# Fitting a helical minibinder to FadA

The target was the adhesion protein FadA from an unclassified Fusobacterium, and the binder was a 90-residue minibinder.

Target sequence: MKKVLVVLFATLLVSQVYASQDITAEFQDLDAQYQQLVNEENARFEEEKVNCQLAEQKIVQLNEAIATVKEKIANASIERENRYFKDDFDALTKKYKEYLGKLEQSLAVNEGIVSDFQKISAVRGNQN

Starting design: SSKIRRLLPQLRRLIVKVPRQLRFAAALAALEDDDDGDDGGDFFDDIFGDDDDPRARRRRRRRRASRRLRYMARRLFRLAFRVIFLAANQ

The predicted pose of the binder on its target:
Amino acid sequence: MKKVLVVLFATLLVSQVYASQDITAEFQDLDAQYQQLVNEENARFEEEKVNCQLAEQKIVQLNEAIATVKEKIANASIERENRYFKDDFDALTKKYKEYLGKLEQSLAVNEGIVSDFQKISAVRGNQN
Amino acid sequence: SSKIRRLLPQLRRLIVKVPRQLRFAAALAALEDDDDGDDGGDFFDDIFGDDDDPRARRRRRRRRASRRLRYMARRLFRLAFRVIFLAANQ
């Protein structure tokens, strides 16, 4: 009877130690996977920050280009009243309007990049 | 049982951090939900998607991260129940 109780008690103790070691290993794996995910997310956030900064610079350049193209359209409309070259100025105006459309589309894309980062940054700041 | 006691502070930190990170990932995914994609097709988009579209890349990365976090959360809560059970039997 005493030998059976000692064997049962020893078996329970070994089972407790083995279960604890398995739990420790699984926790360490989960902790490592969590830390890896956080590091990847931080790296992605810094990439998006740089992309936002580049988009802000591009927006300044695009607004300047849009203003210039609009001025050229206005000047071409004034020069069109010169009867001798009306068809040539109409063709030039059409080309400028097509280019303006492309510039405005690029502007919208870059404004979207900035807006997206502002939302991401606000959500990240509230994660505390 | 000193191993379990040493794990408790670390486990407590993860139990708070993983669900918080999952809610953060869900909030970011909701910001990009304006063009609801087919969930069945997203697996192949995650592997073979167009890398030239930065919004699509962000969506794919966040979906992958969200799946990883849900898997980690399941494992973490299962582990927490095992730790509580072992502590109760000591």

All structures and outcomes here came from a predictive model rather than from measurement, and real binding may differ.

The starting design met the target's helices with its own helices 1 and 3. Binder L7, L11, L14 and V18, together with L69, M72, L76, L79, V83 and L86, covered a hydrophobic stripe formed by target I23, F27, L30, Y34 and L37. Binder F24 and L28 rested on a second patch around target I120 and V123, while arginines along helix 3 paired with acidic target residues.

Each candidate was made from the best design so far, called the template, and compared with it.

## Helix 3 and the surface beneath it

The first candidate was R55→G + R58→K + L76→F. Binder R55 had formed a salt bridge with target D116, R58 had paired with target E48 and D116, and L76 had touched target L30. The combination was predicted to be severely damaging, and no reliable complex emerged. Glycine removes the charge and destabilizes helices, while phenylalanine may have crowded target L30, but these effects could not be separated.

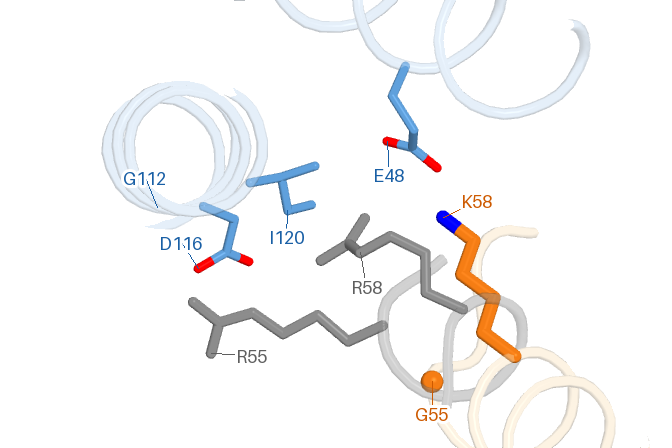
R55→G and R58→K are overlaid on the template's pose near target E48 and D116, with old side chains gray, new ones orange and target residues blue. These views use one predicted model apiece and draw its polar contacts as dashes; only those that persist from model to model count as bonds in the text.

In L31→D + L76→F + L86→M, the replaced leucines had lain against target K119, L30, and A19 and I23, respectively. This set was expected to hurt badly, leaving the binder's position uncertain. Aspartate might complement a lysine, but it is short and poorly suited to helices. The recurring phenylalanine was another suspect.

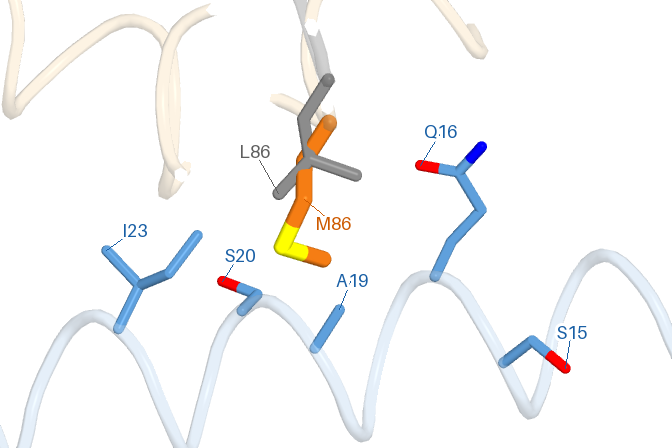
L86→M is overlaid on the template's pose beside target A19 and I23.

Next came R68→A + R75→K + L86→A. Binder R68 had paired with target E40, R75 with target E26 and D29, and L86 had covered target A19 and I23. The prediction was strongly damaging, with no dependable placement. The alanines probably gave up both charge pairing and hydrophobic cover, and lysine offers fewer hydrogen-bond donors than arginine.

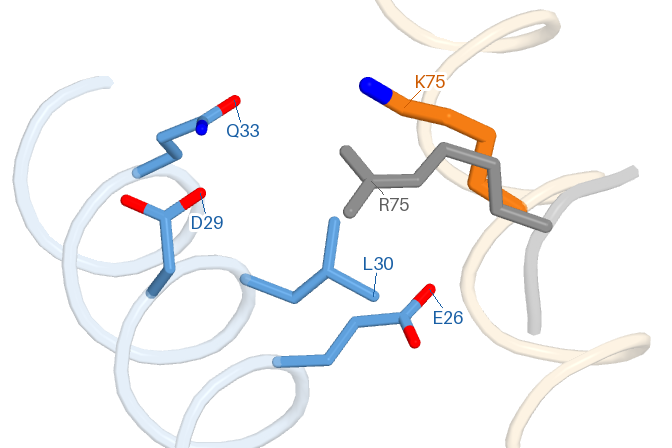
R75→K is shown with target E26, D29, L30 and Q33.

L7→E + V83→Y + L86→M changed binder residues that all touched target I23, with L7 also reaching target T24 and F27. The candidate was expected to hurt, and its docking was unresolved. A carboxylate is a poor partner for this greasy patch, and tyrosine may have been too large for the valine's space.

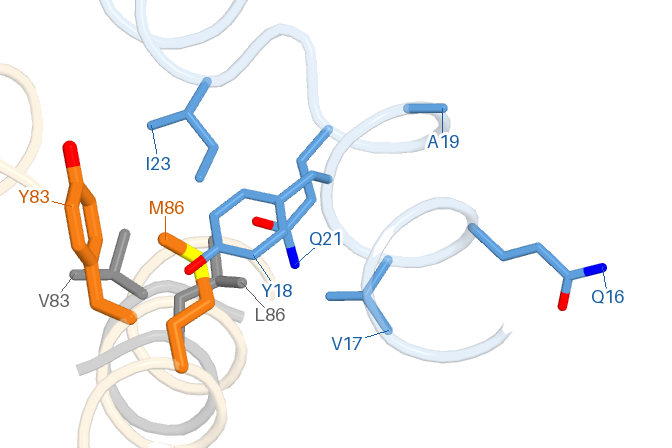
V83→Y and L86→M appear near target Q16, A19 and I23.

A27→S + L69→E + R82→W followed. Binder A27 had grazed target V123, L69 had rested on target L37, and R82 had lain against target I23 while pairing with D22 and E26. The model predicted heavy damage and settled on no clear arrangement. Plausibly, glutamate was costly to bury against leucine, and tryptophan could not replace the lost charge.

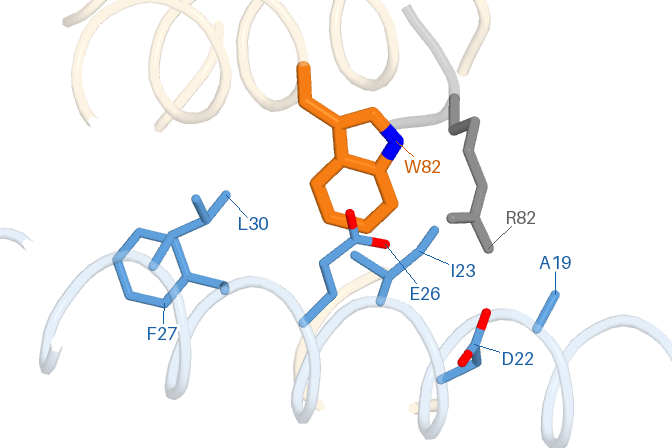
R82→W is overlaid on the template's pose near target D22, I23 and E26.

R61→Q + L69→E + V83→A replaced a binder arginine close to the like-charged target R44, along with the residues covering target L37 and I23. This too was expected to hurt greatly, and no trustworthy complex formed. Any relief of repulsion was presumably outweighed by poorer hydrophobic packing.

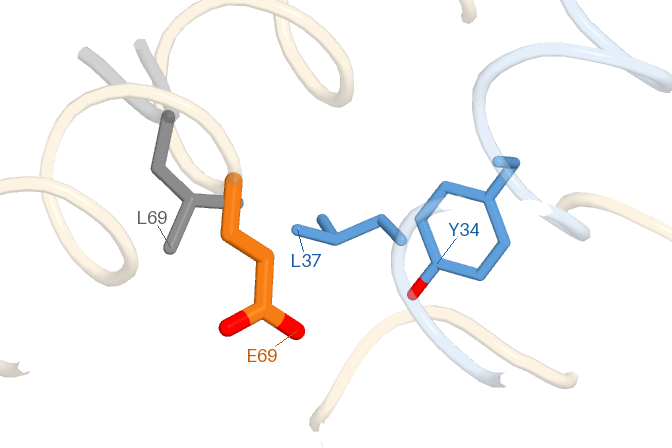
L69→E is shown beside target Y34 and L37.

R55→D alone reversed the charge of the binder residue paired with target D116. It was predicted to be highly damaging, and the binder lost its defined position. Since nothing else changed, this implicated position 55 directly. The likely cause was an attraction turned into repulsion between aspartates.

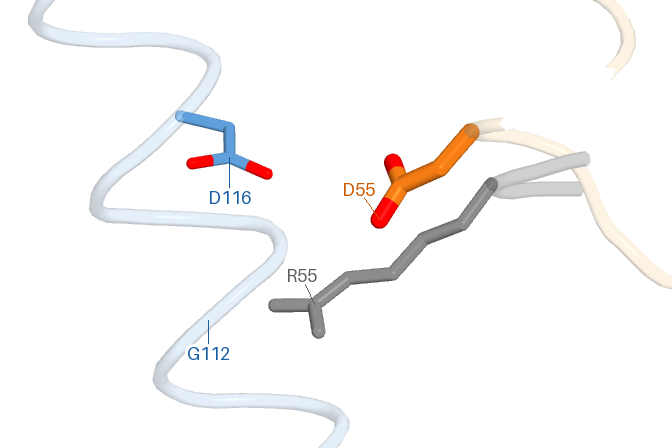
R55→D is shown with target G112 and D116.

## Helix 2 and the flanking contact helices

I47→A trimmed a residue in binder helix 2 that had no consistent contact with FadA. The substitution was predicted to be advantageous and entered the template. The alanine also stayed clear of the target, but binder L31 gained contact with target I120, and R68 with target L37. The benefit may have come from how the binder's helices settled together, though the contacts did not establish a cause.

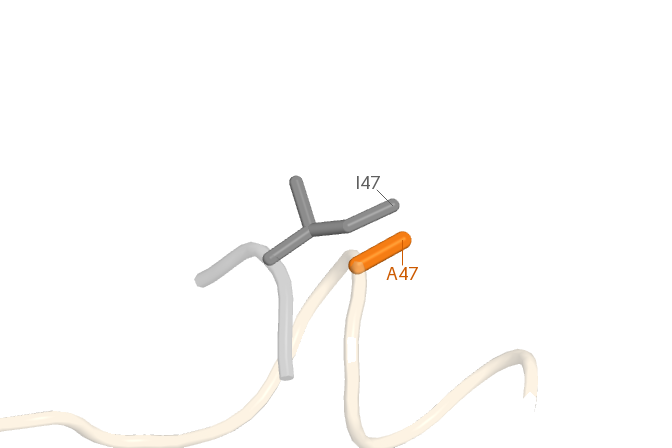
I47→A is shown with no target residue close enough to draw.

In Q10→R + L28→I + M72→L, binder Q10 had touched target F27, L28 had met target I120 and V123, and M72 had sat among target L30, Q33 and Y34. Together they were expected to help, and all were carried forward. Each kept its predecessor's packing, and R10 added a salt bridge to target D31. Elsewhere, binder L79 reached target L30, while R82 lost target E26. The new charge pair was a plausible contributor, although it was never tested alone.

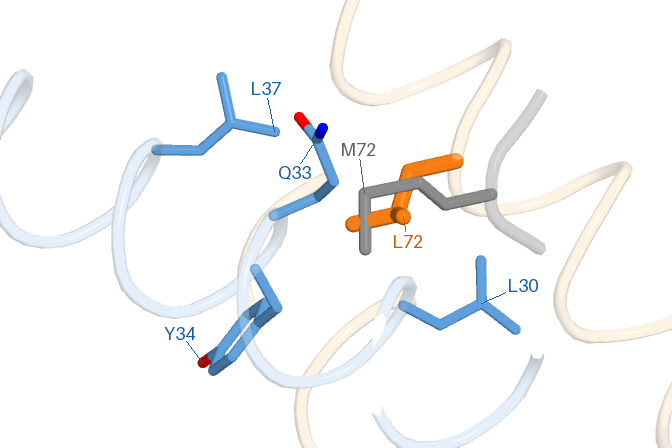
M72→L lies among target L30, Q33, Y34 and L37.

R58→L + R62→N + L76→W came next. In this template, binder R58 touched target E48 and paired with D116, R62 paired with target E41 and E48 near R44, and L76 met target L30. A large damaging effect was predicted, with no convincing pose. Removing so much positive charge from an acidic surface could explain it, as could another bulky ring at position 76.

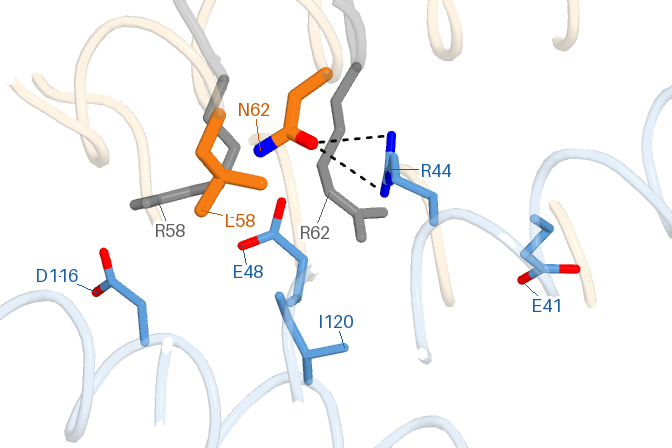
R58→L and R62→N are shown near target E41, R44, E48 and D116.

F43→L altered another helix 2 residue without a lasting target contact. It was expected to hurt. The leucine likewise stayed off the target, but binder R62 lost its salt bridge to target E41. The phenylalanine may have supported the binder's own fold, an indirect effect that the interface contacts could not confirm.

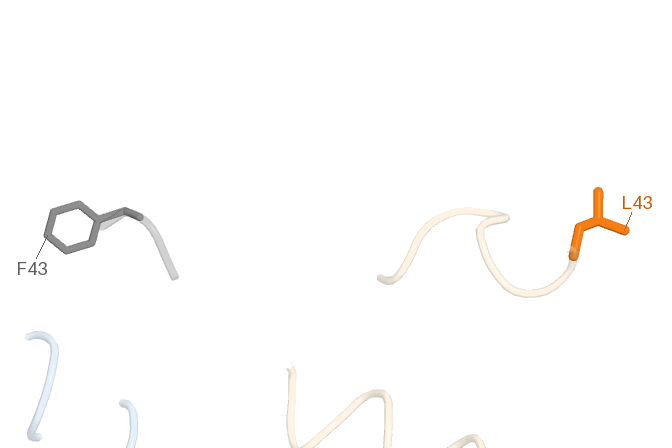
F43→L is shown with the old binder overlaid on the new pose and no target residue nearby.

R20→T + F43→Q + R55→Q revisited that position, along with binder R20, which touched target Q127, and R55, the partner of target D116. The prediction was again very damaging, and the complex was poorly defined. Glutamine can hydrogen-bond, but it probably replaced neither the charge at 55 nor the hydrophobic bulk at 43.

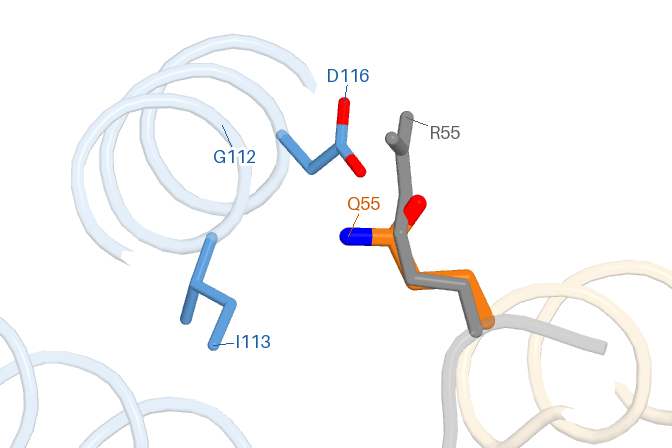
R55→Q is shown with target G112, I113 and D116.

## Around target D116 and I120

In E32→L + R58→L + R82→K, binder E32 had lacked a steady partner. R58 had touched target E48 and paired with D116, and R82 had touched target I23 and paired with D22.

The candidate was predicted to be advantageous and became the template. L32 now lay against target D116 and I120, L58 against those residues and E48, and K82 added a salt bridge to target E26, which binder R75 gave up. Binder P54 also reached target V109 and I113. The leucines probably extended the hydrophobic cover over target I120, and removing a glutamate may have suited this acidic neighborhood. R58→L had also appeared in a damaging set, a reminder that a group's result does not judge each member.

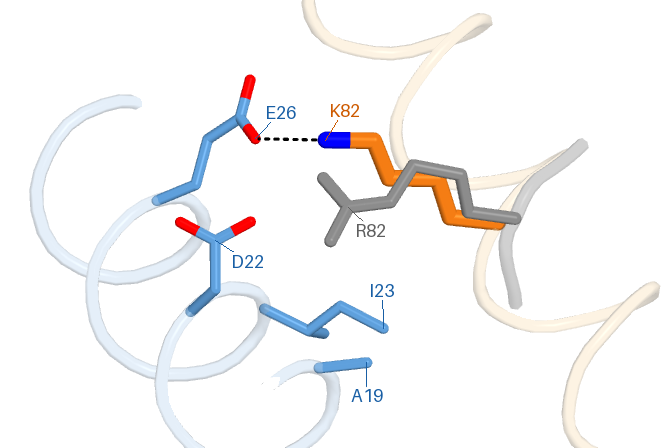
R82→K is shown with target A19, D22, I23 and E26.

I4→Q + R55→A replaced binder residues that touched target S20 and target G112 and D116, respectively. The pair was expected to hurt. Neither new side chain held a contact, binder P54 lost target V109 and I113, and L58 lost target D116. This suggested that the arginine had helped hold that end of helix 3 in place.

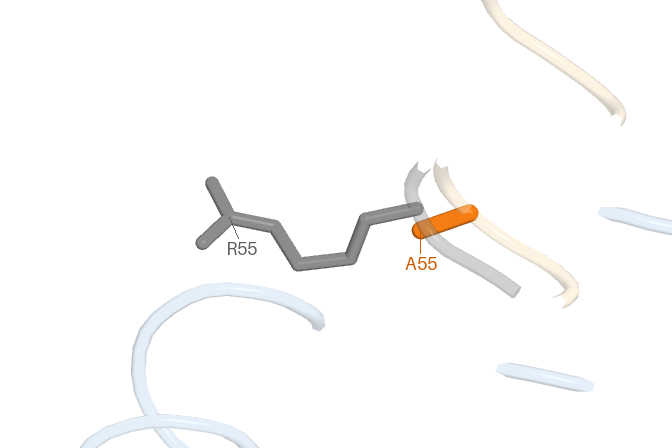
R55→A is shown with the old binder overlaid on the new pose and no target residue within drawing range.

L32→M + R68→A + L76→I changed the binder's contacts with target D116 and I120, L37 and E40, and L30, respectively. Substantial damage was predicted. M32 made no steady contact, A68 kept target L37 but lost the salt bridge, and I76 only brushed target L30. Binder L14 and F24 lost contacts too. Even similar hydrophobic residues apparently differed enough in shape to matter, though the missing charge may have contributed.

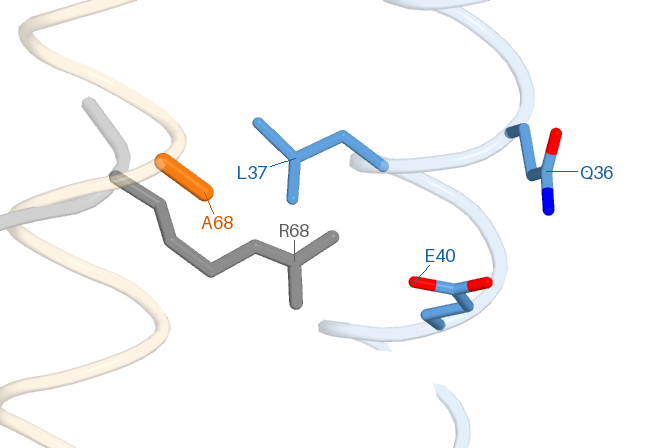
R68→A is shown beside target Q36, L37 and E40.

## Around target Y34

A27→I + L72→M enlarged a binder residue that grazed target V123 and restored methionine where leucine touched target L30, Q33, Y34 and L37. The model expected this to hurt considerably. I27 gained no real packing, M72 kept only target Q33 and Y34, and binder F24 and P54 lost contacts. Leucine's branched shape may have filled this site better, or the isoleucine may have displaced its neighbors.

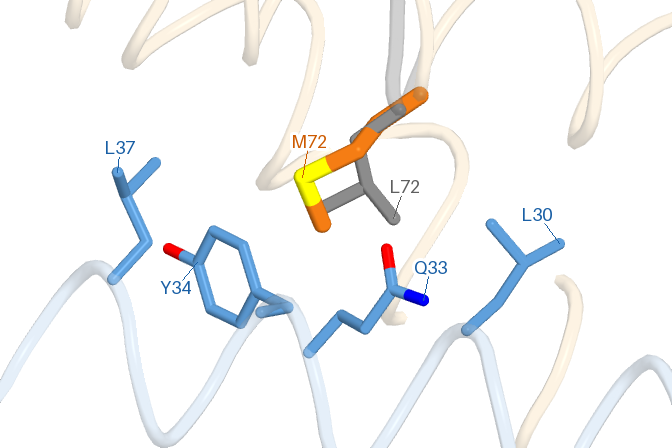
L72→M is shown among target L30, Q33, Y34 and L37.

In L14→E + R55→Q + V83→P, binder L14 had spanned target F27, L30, D31 and Y34, R55 had met target G112 and D116, and V83 had touched target I23. The set was predicted to be deeply damaging, and the binder could not be placed reliably. Each change offered a possible cause: a buried acid beside target D31, a lost charge pair, and a helix-breaking proline.

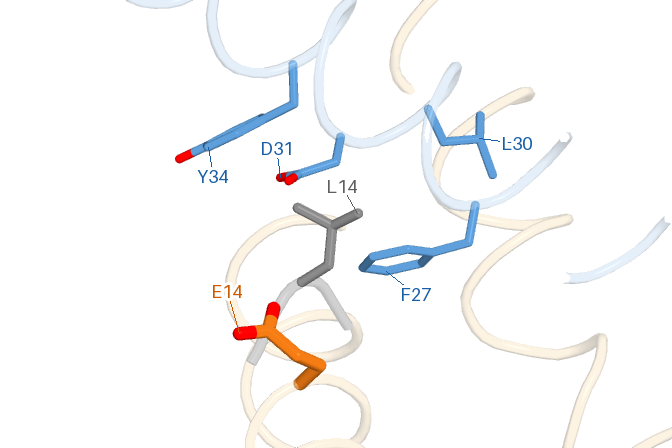
L14→E is overlaid on the template's pose near target F27, L30, D31 and Y34.

Q21→F + L31→E replaced lightly engaged residues. Binder Q21 only skimmed target Y34, V38, E41 and Q127, and L31 skimmed target K119 and V123. The pair was expected to help and was kept. F21 packed against target Y34, L37, V38 and E41, and E31 against target K119, although binder L14 lost target L30 and L58 lost target D116. The ring probably filled an underused hydrophobic site. Glutamate may have suited the lysine's charge, but no salt bridge appeared.

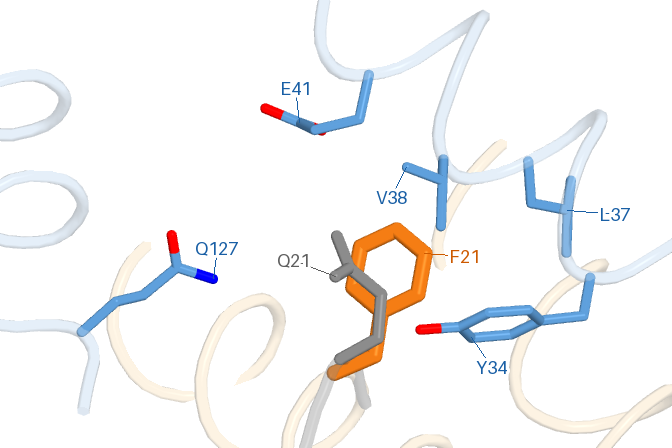
Q21→F is shown with target Y34, L37, V38, E41 and Q127.

## The whole interface

The best design carried Q10→R + Q21→F + L28→I + L31→E + E32→L + I47→A + R58→L + M72→L + R82→K. It was predicted to be far better than the start, with a confidently modelled interface.

Final design: SSKIRRLLPRLRRLIVKVPRFLRFAAAIAAELDDDDGDDGGDFFDDAFGDDDDPRARLRRRRRRASRRLRYLARRLFRLAFKVIFLAANQ

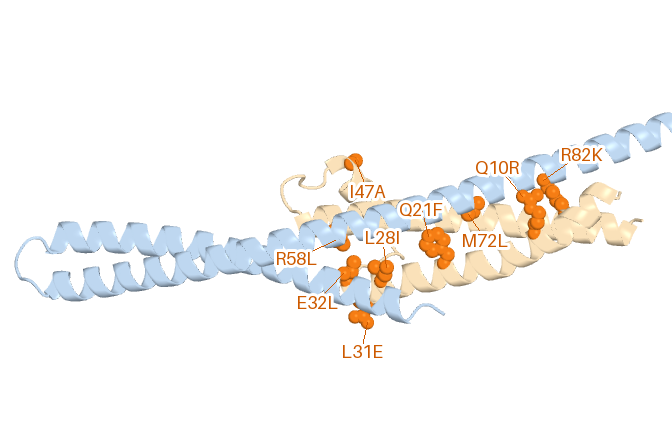
The final complex has the target in pale blue, the binder in pale orange and the substituted side chains as orange spheres.

## What FadA asks of a binder

The predictions favored close hydrophobic cover of the target stripe from I23 to V38. Binder positions 7, 11, 14, 69, 72, 76, 79, 83 and 86 supplied it with leucine or valine, joined by phenylalanine at 21. Around target I120 and V123, the favored design used F24, I28 and L58, with L32 nearby. Most substitutions were tested in groups, so these individual preferences remain inferences.

Along the acidic borders, the predictions favored positive side chains: binder R55 at target D116, R10 at D31, R62 at E41 and E48, R68 at E40, R75 at D29 and K82 at E26. Position 55 had the clearest evidence, since every candidate that replaced its arginine fared worse.

The predictions argued against acids on the hydrophobic stripe or at binder position 55, proline or glycine in the contact helices, and aromatic or beta-branched replacements for binder L76. Away from the interface, they favored alanine at binder position 47 and keeping phenylalanine at 43.